Side-chain recognition between a nanobody and FixK

The target is the nitrogen fixation regulation protein FixK from Erythrobacter sp. THAF29.

Target sequence: MIAETLHRSEPPENVCLRDIEPFACCSPEVIARLETIAQRFALPSSEALPETGHGERIVFITGGAAKLIAPGTPKGHILAFQFPGDIVSISHRPEGSATLVALSELELVMFLAHEFLDAAEIDPALLRAVLVRSLDTIQRNRIRMMRLGHRTARQRVAGFLVNMGERLCGCTSGPCELDLPMGRGDIGNSLGLTIETVSRQFTELRGEGFVTTSGRSAVHIADIDALRREAGP

Starting nanobody, numbered sequentially rather than by an antibody scheme: QVQLVESGGGLVQPGGSLRLSCAASGFTFRYLIMNWYRQVPGQGLEWVTSISTGGITNYADSVKGRFTVSRDNPKSTVSLQMNSLKPEDTGVYYCMARTPANYGYEHWGQGTQVTVSS

Co-folded model of the target and the binder:
């Protein structure tokens, strides 16, 4: 399914810009203007967000899960996994190009960056909210870079599982049940590890009692604090 | 504009049950991870349970098997069924909502008092 047949479709019932967190406190004026320039997408699993011409885009993930992929290899390199509440900058410049690919049924709202900024400039609270979320994204990317540069395969996989438990389930201590929206190959790609290495680390963590796995995607973390210690400083 | 309102607290005998409810407004509920926390007298804030956007539930060891969290996305509510209540469950119970993206950006309700005493 190509996204042209889905873009500009009406959002699912109960999804208006004012119901999406950074927009909830905007004036009706700003909401109305943003609604006129918003592009909405609903993408099936595995589908890529289509390229829609030149210009920088700001994307708000509103439902589902995605991976952000940089080109440069046949499979691409996964820069990040994206979840509801994430704000993603998509550039069509060669040096900064990236694409979103759905991991599950993905919902998002997209704007041309300059049109968004022009509409939002009369609402400093909106710009502040977007800035704060963008700073959170920078922090997560920094942690990812540290993991790739200074951590063993075990530490990378353990850290990934802790991060997913915290992000997807809000787990901060104790046992954590979670459902991963990505496969072992994607985990490996994002961590700079082969699928075989990821699988070995899952097996080792399982054998040592840190996790159990079931089905395609279910993971039980016995004690997220203990697993965090395995991820290292 | 963004509001979480808890209800259902009260006084109950040890071994009794209560059902807490949290109604959300001002954002799209299906995008939220919903949590229950409690403030126990003389203790800090304690996480009790969570339910993910996809319905995956997690529980603190102290309540597992006794408490059940559920969500009703069409009604924008999360509920906490508390069975076999003990005096140590006494506290103010808070509903908290967030998205997976924003660990430091949390929305909290006003809390509802639960008292378990003989």
């Amino acid at each position: 399914m190509i996204a042209e047949t889905l873009h500009r479709s009406e959002p699912p019932e109960n999804v208006c810009l004012r119901d999406i967190e950074p927009f909830a406190c905007c004036s009706p004026e700003v909401i109305a203007r943003l609604e006129t320039i918003a592009q909405r997408f609903a993408l099936p699993s595995s589908e890529a967000l289509p390229e829609t011409g030149h210009g920088e885009r700001i994307v708000f993930i509103t439902g589902g899960a995605a991976k952000l992929i940089a080109p440069g290899t046949p499979k691409g390199h996964i820069l990040a996994f994206q979840f509801p509440g994430d704000i993603v900058s998509i550039s069509h410049r060669p040096e900064g190009s990236a694409t979103l690919v759905a991991l599950s049924e993905l919902e998002l709202v997209m704007f041309l960056a300059h049109e968004f900024l022009d509409a939002a400039e009369i609402d400093p609270a909106l710009l502040r909210a977007v800035l704060v979320r963008s700073l959170d994204t920078i922090q997560r990317n920094r942690i990812r870079m540290m993991r790739l540069g200074h951590r063993t395969a075990r530490q990378r996989v353990a850290g990934f599982l802790v991060n997913m438990g915290e992000r997807l389930c809000g787990c901060t201590s104790g046992p954590c049940e979670l459902d991963l929206p990505m496969g072992r190959g994607d985990i490996g790609n994002s961590l700079g590890l082969t699928i075989e290495t990821v699988s070995r680390q899952f097996t080792e963590l399982r054998g040592e009692g840190f996790v159990t796995t079931s089905g395609r995607s279910a993971v039980h973390i016995a004690d997220i604090d203990a697993l965090r210690r395995e991820a290292g400083p | 504009q963004v509001q979480l309102v808890e209800s259902g607290g009260g006084l109950v005998q040890p071994g009794g049950s209560l059902r807490l409810s949290c109604a959300a407004s001002g954002f799209t509920f299906r995008y939220l991870i919903m949590n229950w926390y409690r403030q126990v007298p003389g203790q800090g804030l304690e996480w009790v349970t969570s339910i993910s956007t996809g319905g995956i539930t997690n529980y603190a060891d102290s309540v597992k098997g006794r408490f059940t969290v559920s969500r009703d996305n069409p009604k924008s509510t999360v509920s906490l069924q508390m069975n076999s209540l003990k005096p140590e469950d006494t506290g103010v119970y808070y509903c908290m909502a967030r998205t997976p993206a924003n660990y430091g950006y949390e929305h909290w309700g006003q809390g509802t008092q639960v008292t378990v005493s003989s």

All structures and effects on binding described here come from computational prediction, not laboratory measurement.

Design 1. Swapping R to Y at position 30 in CDR1 and N to S at position 58 in CDR2 yields a binder predicted to grip the target far less firmly than the parent sequence, meaning the best one so far. In the parent, R30 forms a salt bridge with target E107, while N58 lies against target C171, C176 and E177 and hydrogen-bonds to the E177 backbone. The variant cannot be placed reliably on FixK. Tyrosine lacks the charge and serine has less reach, so either swap could be responsible. Neither is kept.

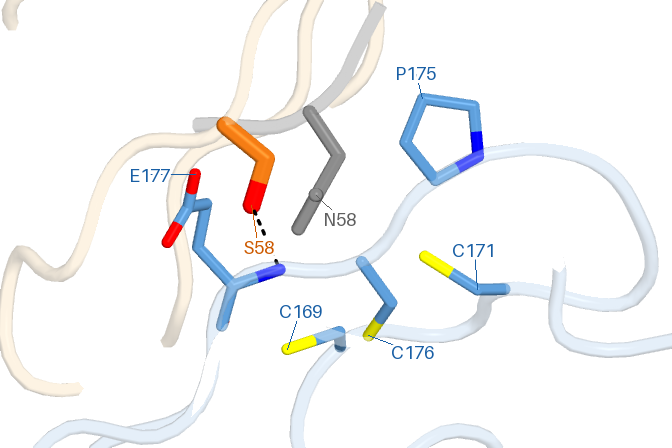
The swap of N to S at position 58, with the old side chain gray, the new one orange, and target residues including C171, C176 and E177 blue. In every panel, a dashed line is a polar contact in that particular model; a bond that most other predictions lack is treated as absent in the text.

Design 2. The binder is modified through F to W at position 27 in CDR1, and its predicted affinity holds about steady. F27 only grazes target D19, whereas the larger tryptophan rests against target E21. Elsewhere, binder A101 gains a backbone hydrogen bond with target P84, and binder P100 loses its packing on target R167. These changes bring no clear net benefit, and the parent sequence stands.

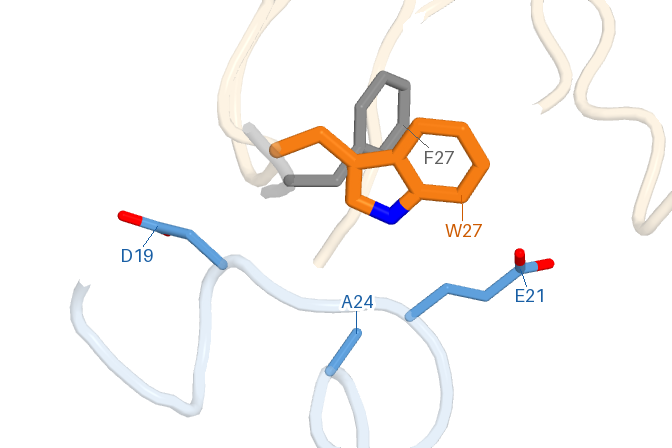
The swap of F to W at position 27, with target D19, E21 and A24.

Design 3. Incorporating S to I at position 52 in CDR2 is expected to reduce affinity sharply. S52 makes only glancing contact with target L168, and with isoleucine no dependable complex emerges. A plausible inference is that the site has too little room for a branched hydrocarbon side chain. Serine stays.

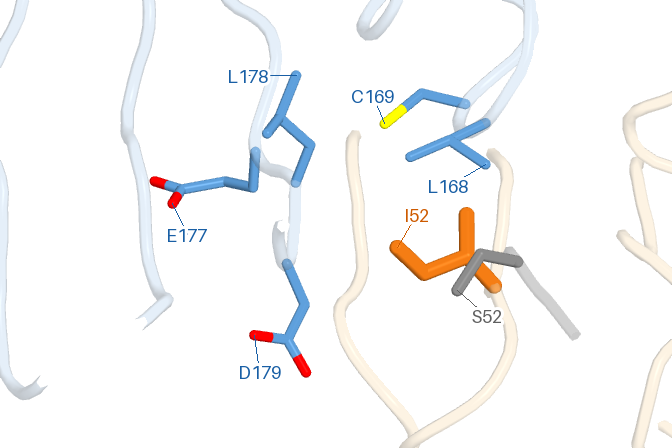
The swap of S to I at position 52, with target L168, C169 and E177 to D179.

Design 4. Introduce T to P at position 28 in CDR1 and what you get is a decline in predicted binding. T28 hydrogen-bonds to the backbone of target D19, including through its own backbone, while the proline variant has no trustworthy placement. Proline lacks an amide hydrogen and restricts the loop's shape, either of which could spoil this pairing. The swap is dropped.

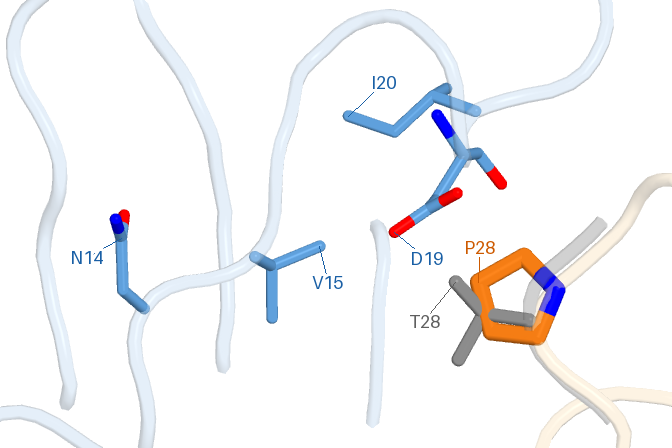
The swap of T to P at position 28, with target N14, V15, D19 and I20.

Design 5. With R to Q at position 30 introduced, the computed affinity is essentially unchanged. The salt bridge to target E107 disappears, and glutamine finds no lasting partner. The bridge therefore seems dispensable, which turns suspicion in design 1 toward the loss of binder N58, although tyrosine at position 30 may do harm of its own. The parent sequence keeps R30.

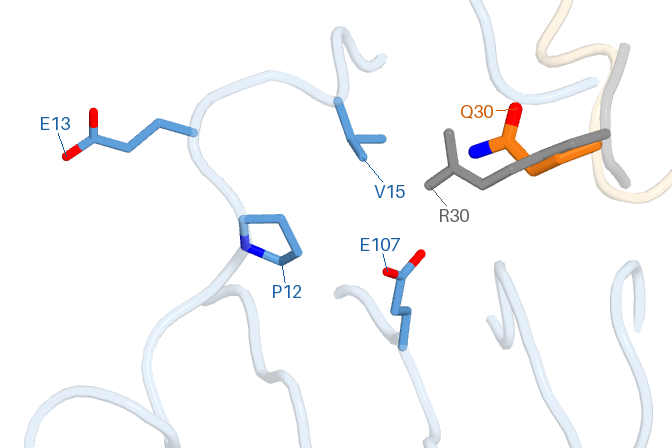
The swap of R to Q at position 30, with target P12, E13, V15 and E107.

Design 6. Swapping H to R at position 107 in CDR3 yields a binder modelled to grip the target about as firmly as the parent sequence. Binder H107 touches and hydrogen-bonds to target E21. Arginine, despite its complementary charge, makes no persistent contact, and binder P100 loses its packing on target R167. The histidine's contacts appear to contribute little, but H107 remains.

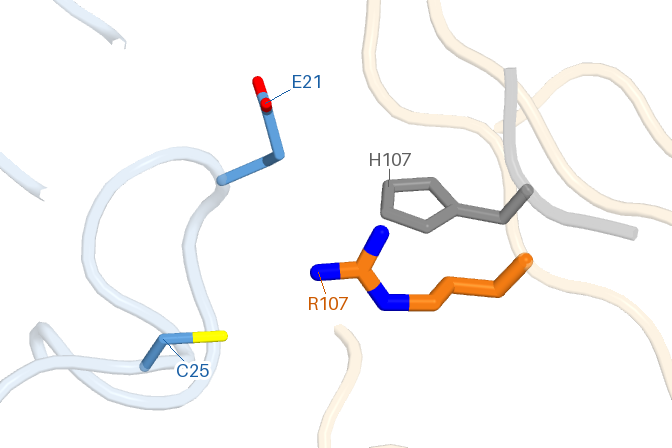
The swap of H to R at position 107, with target E21 and C25.

Design 7. The binder is modified through G to D at position 26 and N to Y at position 35, both in CDR1, and its predicted affinity falls. G26 brushes target R18 and A24, whereas aspartate brushes the like-charged target D19. Tyrosine reaches target G170, where N35 has no regular contact. Binder F27 settles against target D19, but T28 loses its backbone pairing with that residue, S50 its hydrogen bond to target C169, and N58 its packing on target C171. Charge repulsion or added bulk may shift the binder, though the two cannot be separated here. Both swaps are discarded.

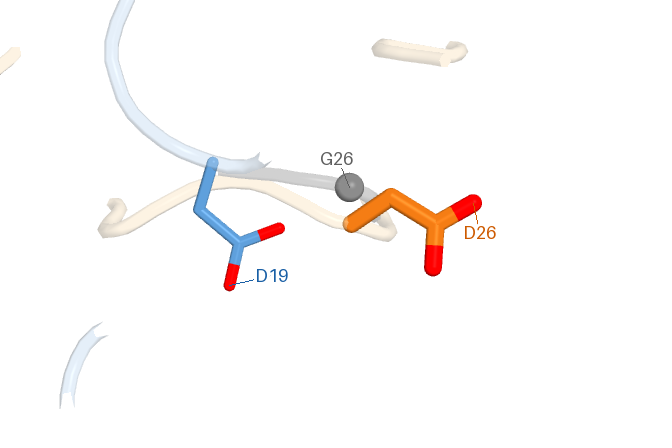
The swap of G to D at position 26 near target D19, with the old binder laid onto the new pose.

Design 8. Incorporating I to L at position 33 in CDR1 and N to H at position 102 in CDR3 is predicted to boost affinity. I33 lies against target L168 and C169, and leucine retains only C169. N102 scarcely meets target D136, whereas histidine packs against and hydrogen-bonds to target R140 and R167. Binder A101 gains a backbone bond with target P84, as binder P100 gives up its packing on target R167. A neutral imidazole can accept a hydrogen bond from arginine and stack against it, which may help, but neither swap is tested alone. Both enter the parent sequence.

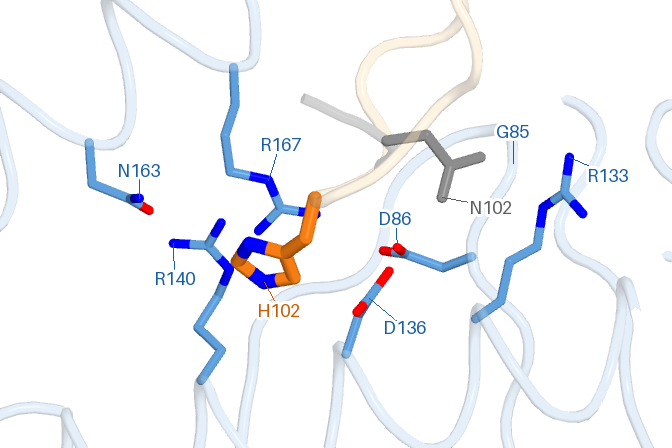
The swap of N to H at position 102, with target residues including D136, R140, N163 and R167.

Design 9. Introduce F to L at position 27 and the result is an improvement in modelled binding. In the current parent, F27 rests on target D19, while leucine lies against target E21. Tryptophan also reaches E21 in design 2 without benefit, so that contact alone does not explain the gain. The smaller, more flexible side chain may simply fit better. L27 is carried forward.

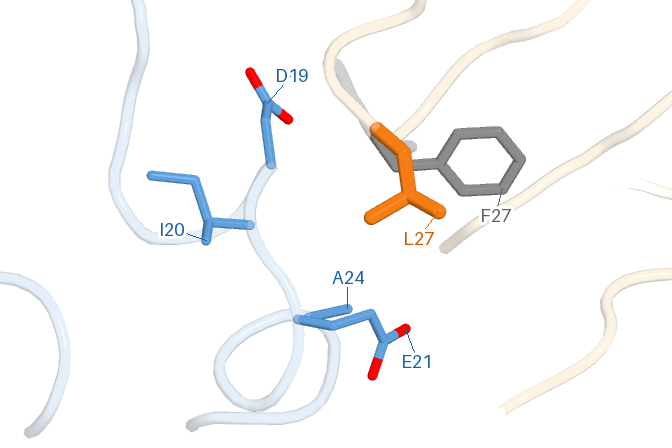
The swap of F to L at position 27, with target D19, I20, E21 and A24.

Design 10. With G to K at position 26 introduced, predicted affinity stays roughly level. Lysine, like glycine, only skims target R18 and D19, forming no salt bridge. Binder H102 gains a hydrogen bond to target N163, while binder L27 loses its packing on target E21. Position 26 evidently has room for a long side chain but draws no advantage from this one, and glycine stays.

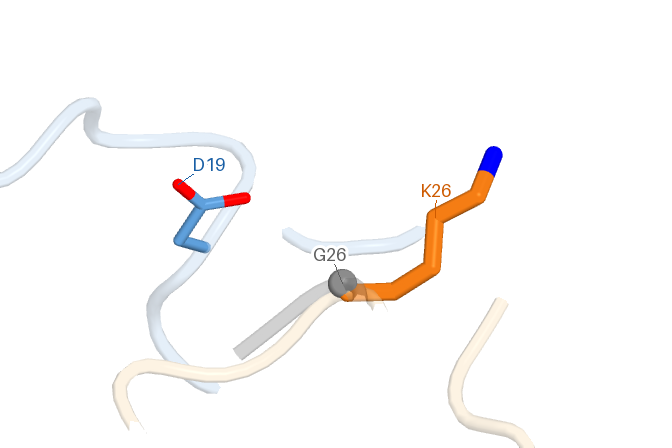
The swap of G to K at position 26, with target D19.

Design 11. Swapping S to R at position 52 yields a binder expected to grip the target much less firmly than the parent sequence. Serine sits lightly beside target L168 and C169, and the arginine variant finds no convincing binding orientation. Since hydrophobic isoleucine and charged arginine fare similarly, size is the likeliest shared problem. S52 is retained.

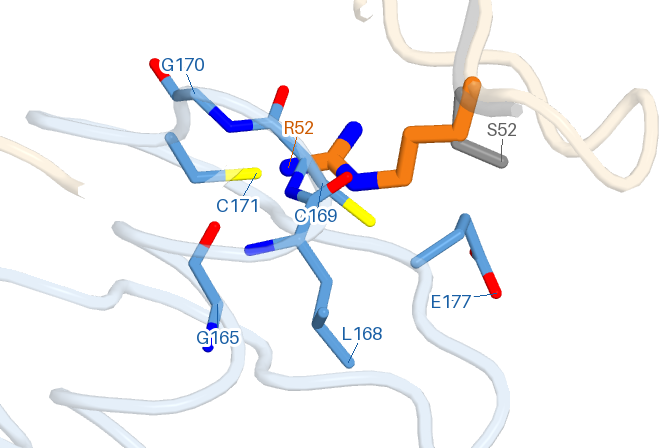
The swap of S to R at position 52, with the variant laid onto the earlier design's pose beside target residues including L168, C169 and E177.

Design 12. The binder is modified through P to D at position 100 and H to K at position 102, both in CDR3, and its computed affinity falls steeply. In the parent, P100 nestles against target F83 and P84, while H102 lies along target E166 and R167 and bonds to the R167 backbone. The variant's placement is too uncertain to assign contacts. Aspartate would bring charge to a nonpolar patch, and lysine could be repelled by target arginines, so either may contribute. Neither is adopted.

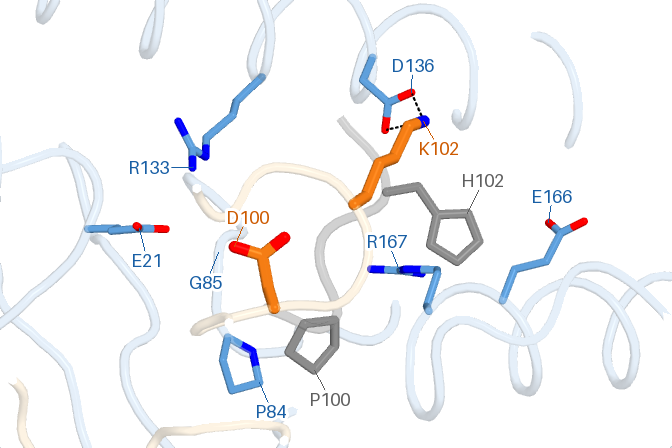
The swaps of P to D at position 100 and H to K at position 102, with target residues including P84, G85, E166 and R167.

Design 13. Incorporating T to A at position 28 is not expected to alter affinity appreciably. Alanine preserves the backbone pairing with target D19, and binder Y31 gains contact with target V15. Set beside the proline result, this suggests that the main chain matters more here than the threonine side chain. The parent sequence keeps T28.

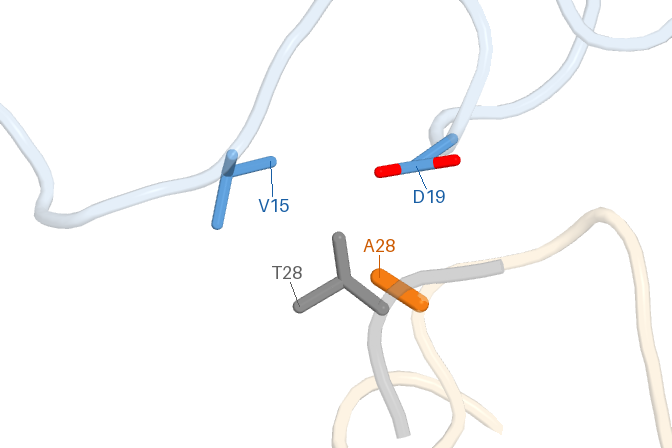
The swap of T to A at position 28, with target V15 and D19.

Design 14. Introduce Y to M at position 31 in CDR1 and what you get is an improvement in predicted binding. Tyrosine lies against target T62, G63 and E107 and hydrogen-bonds to E107. Methionine keeps only T62 of these and reaches target P84. Binder T28 gains packing on target V15, while binder H102 loses its packing on target R167. A flexible, nonpolar side chain beside the target proline may be worth more than the lost hydrogen bond. M31 is kept.

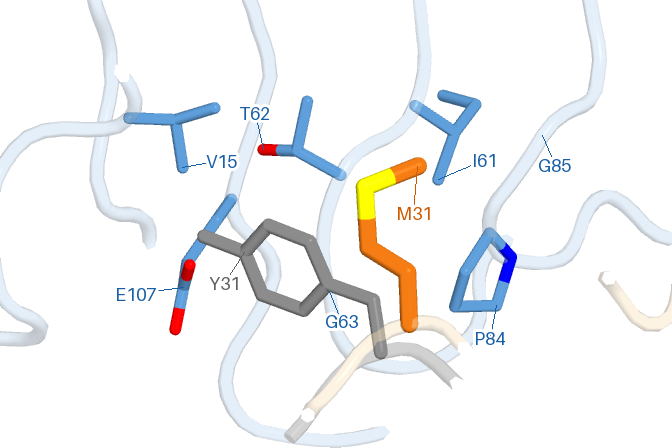
The swap of Y to M at position 31, with target residues including T62, G63, P84 and E107.

Design 14 is the best overall, combining L27, M31, L33 and H102, and is predicted to bind far better than the starting nanobody.

Final sequence: QVQLVESGGGLVQPGGSLRLSCAASGLTFRMLLMNWYRQVPGQGLEWVTSISTGGITNYADSVKGRFTVSRDNPKSTVSLQMNSLKPEDTGVYYCMARTPAHYGYEHWGQGTQVTVSS

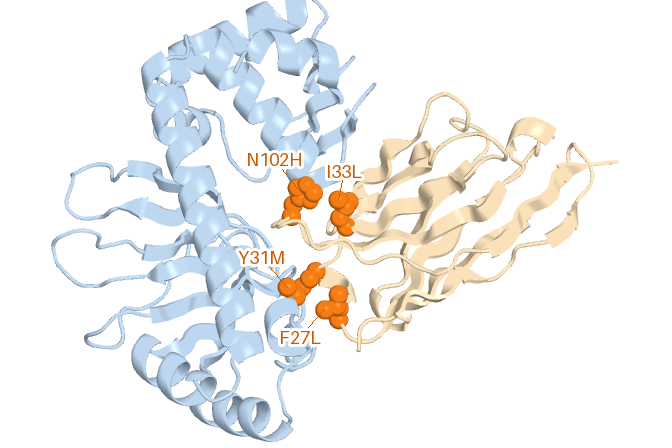
The whole final complex, with the target pale blue, the binder pale orange, and side chains that differ from the start as orange spheres.

The predictions favor a binder that hydrogen-bonds to FixK's backbone. Binder T28 pairs with target D19, S50 with target C169, N58 with target E177, R98 with target E166 and R167, and A101 with target P84, though most of these binder positions are not varied alone. Around them, the favored side chains are nonpolar and moderate in size: leucine at position 27 beside target E21, methionine at 31 against target T62 and P84, and proline at 100 against target F83 and P84. Binder L33 and H102 are supported only as a pair, and H102 is not among the steady contacts of the final complex.

The binder's side-chain bonds from R30 and H107 each appear expendable, whereas position 52 seems to need a small residue despite its faint contacts. The predictions disfavor bulk there, proline at 28, and the binder combinations Y30 with S58, D26 with Y35, and D100 with K102.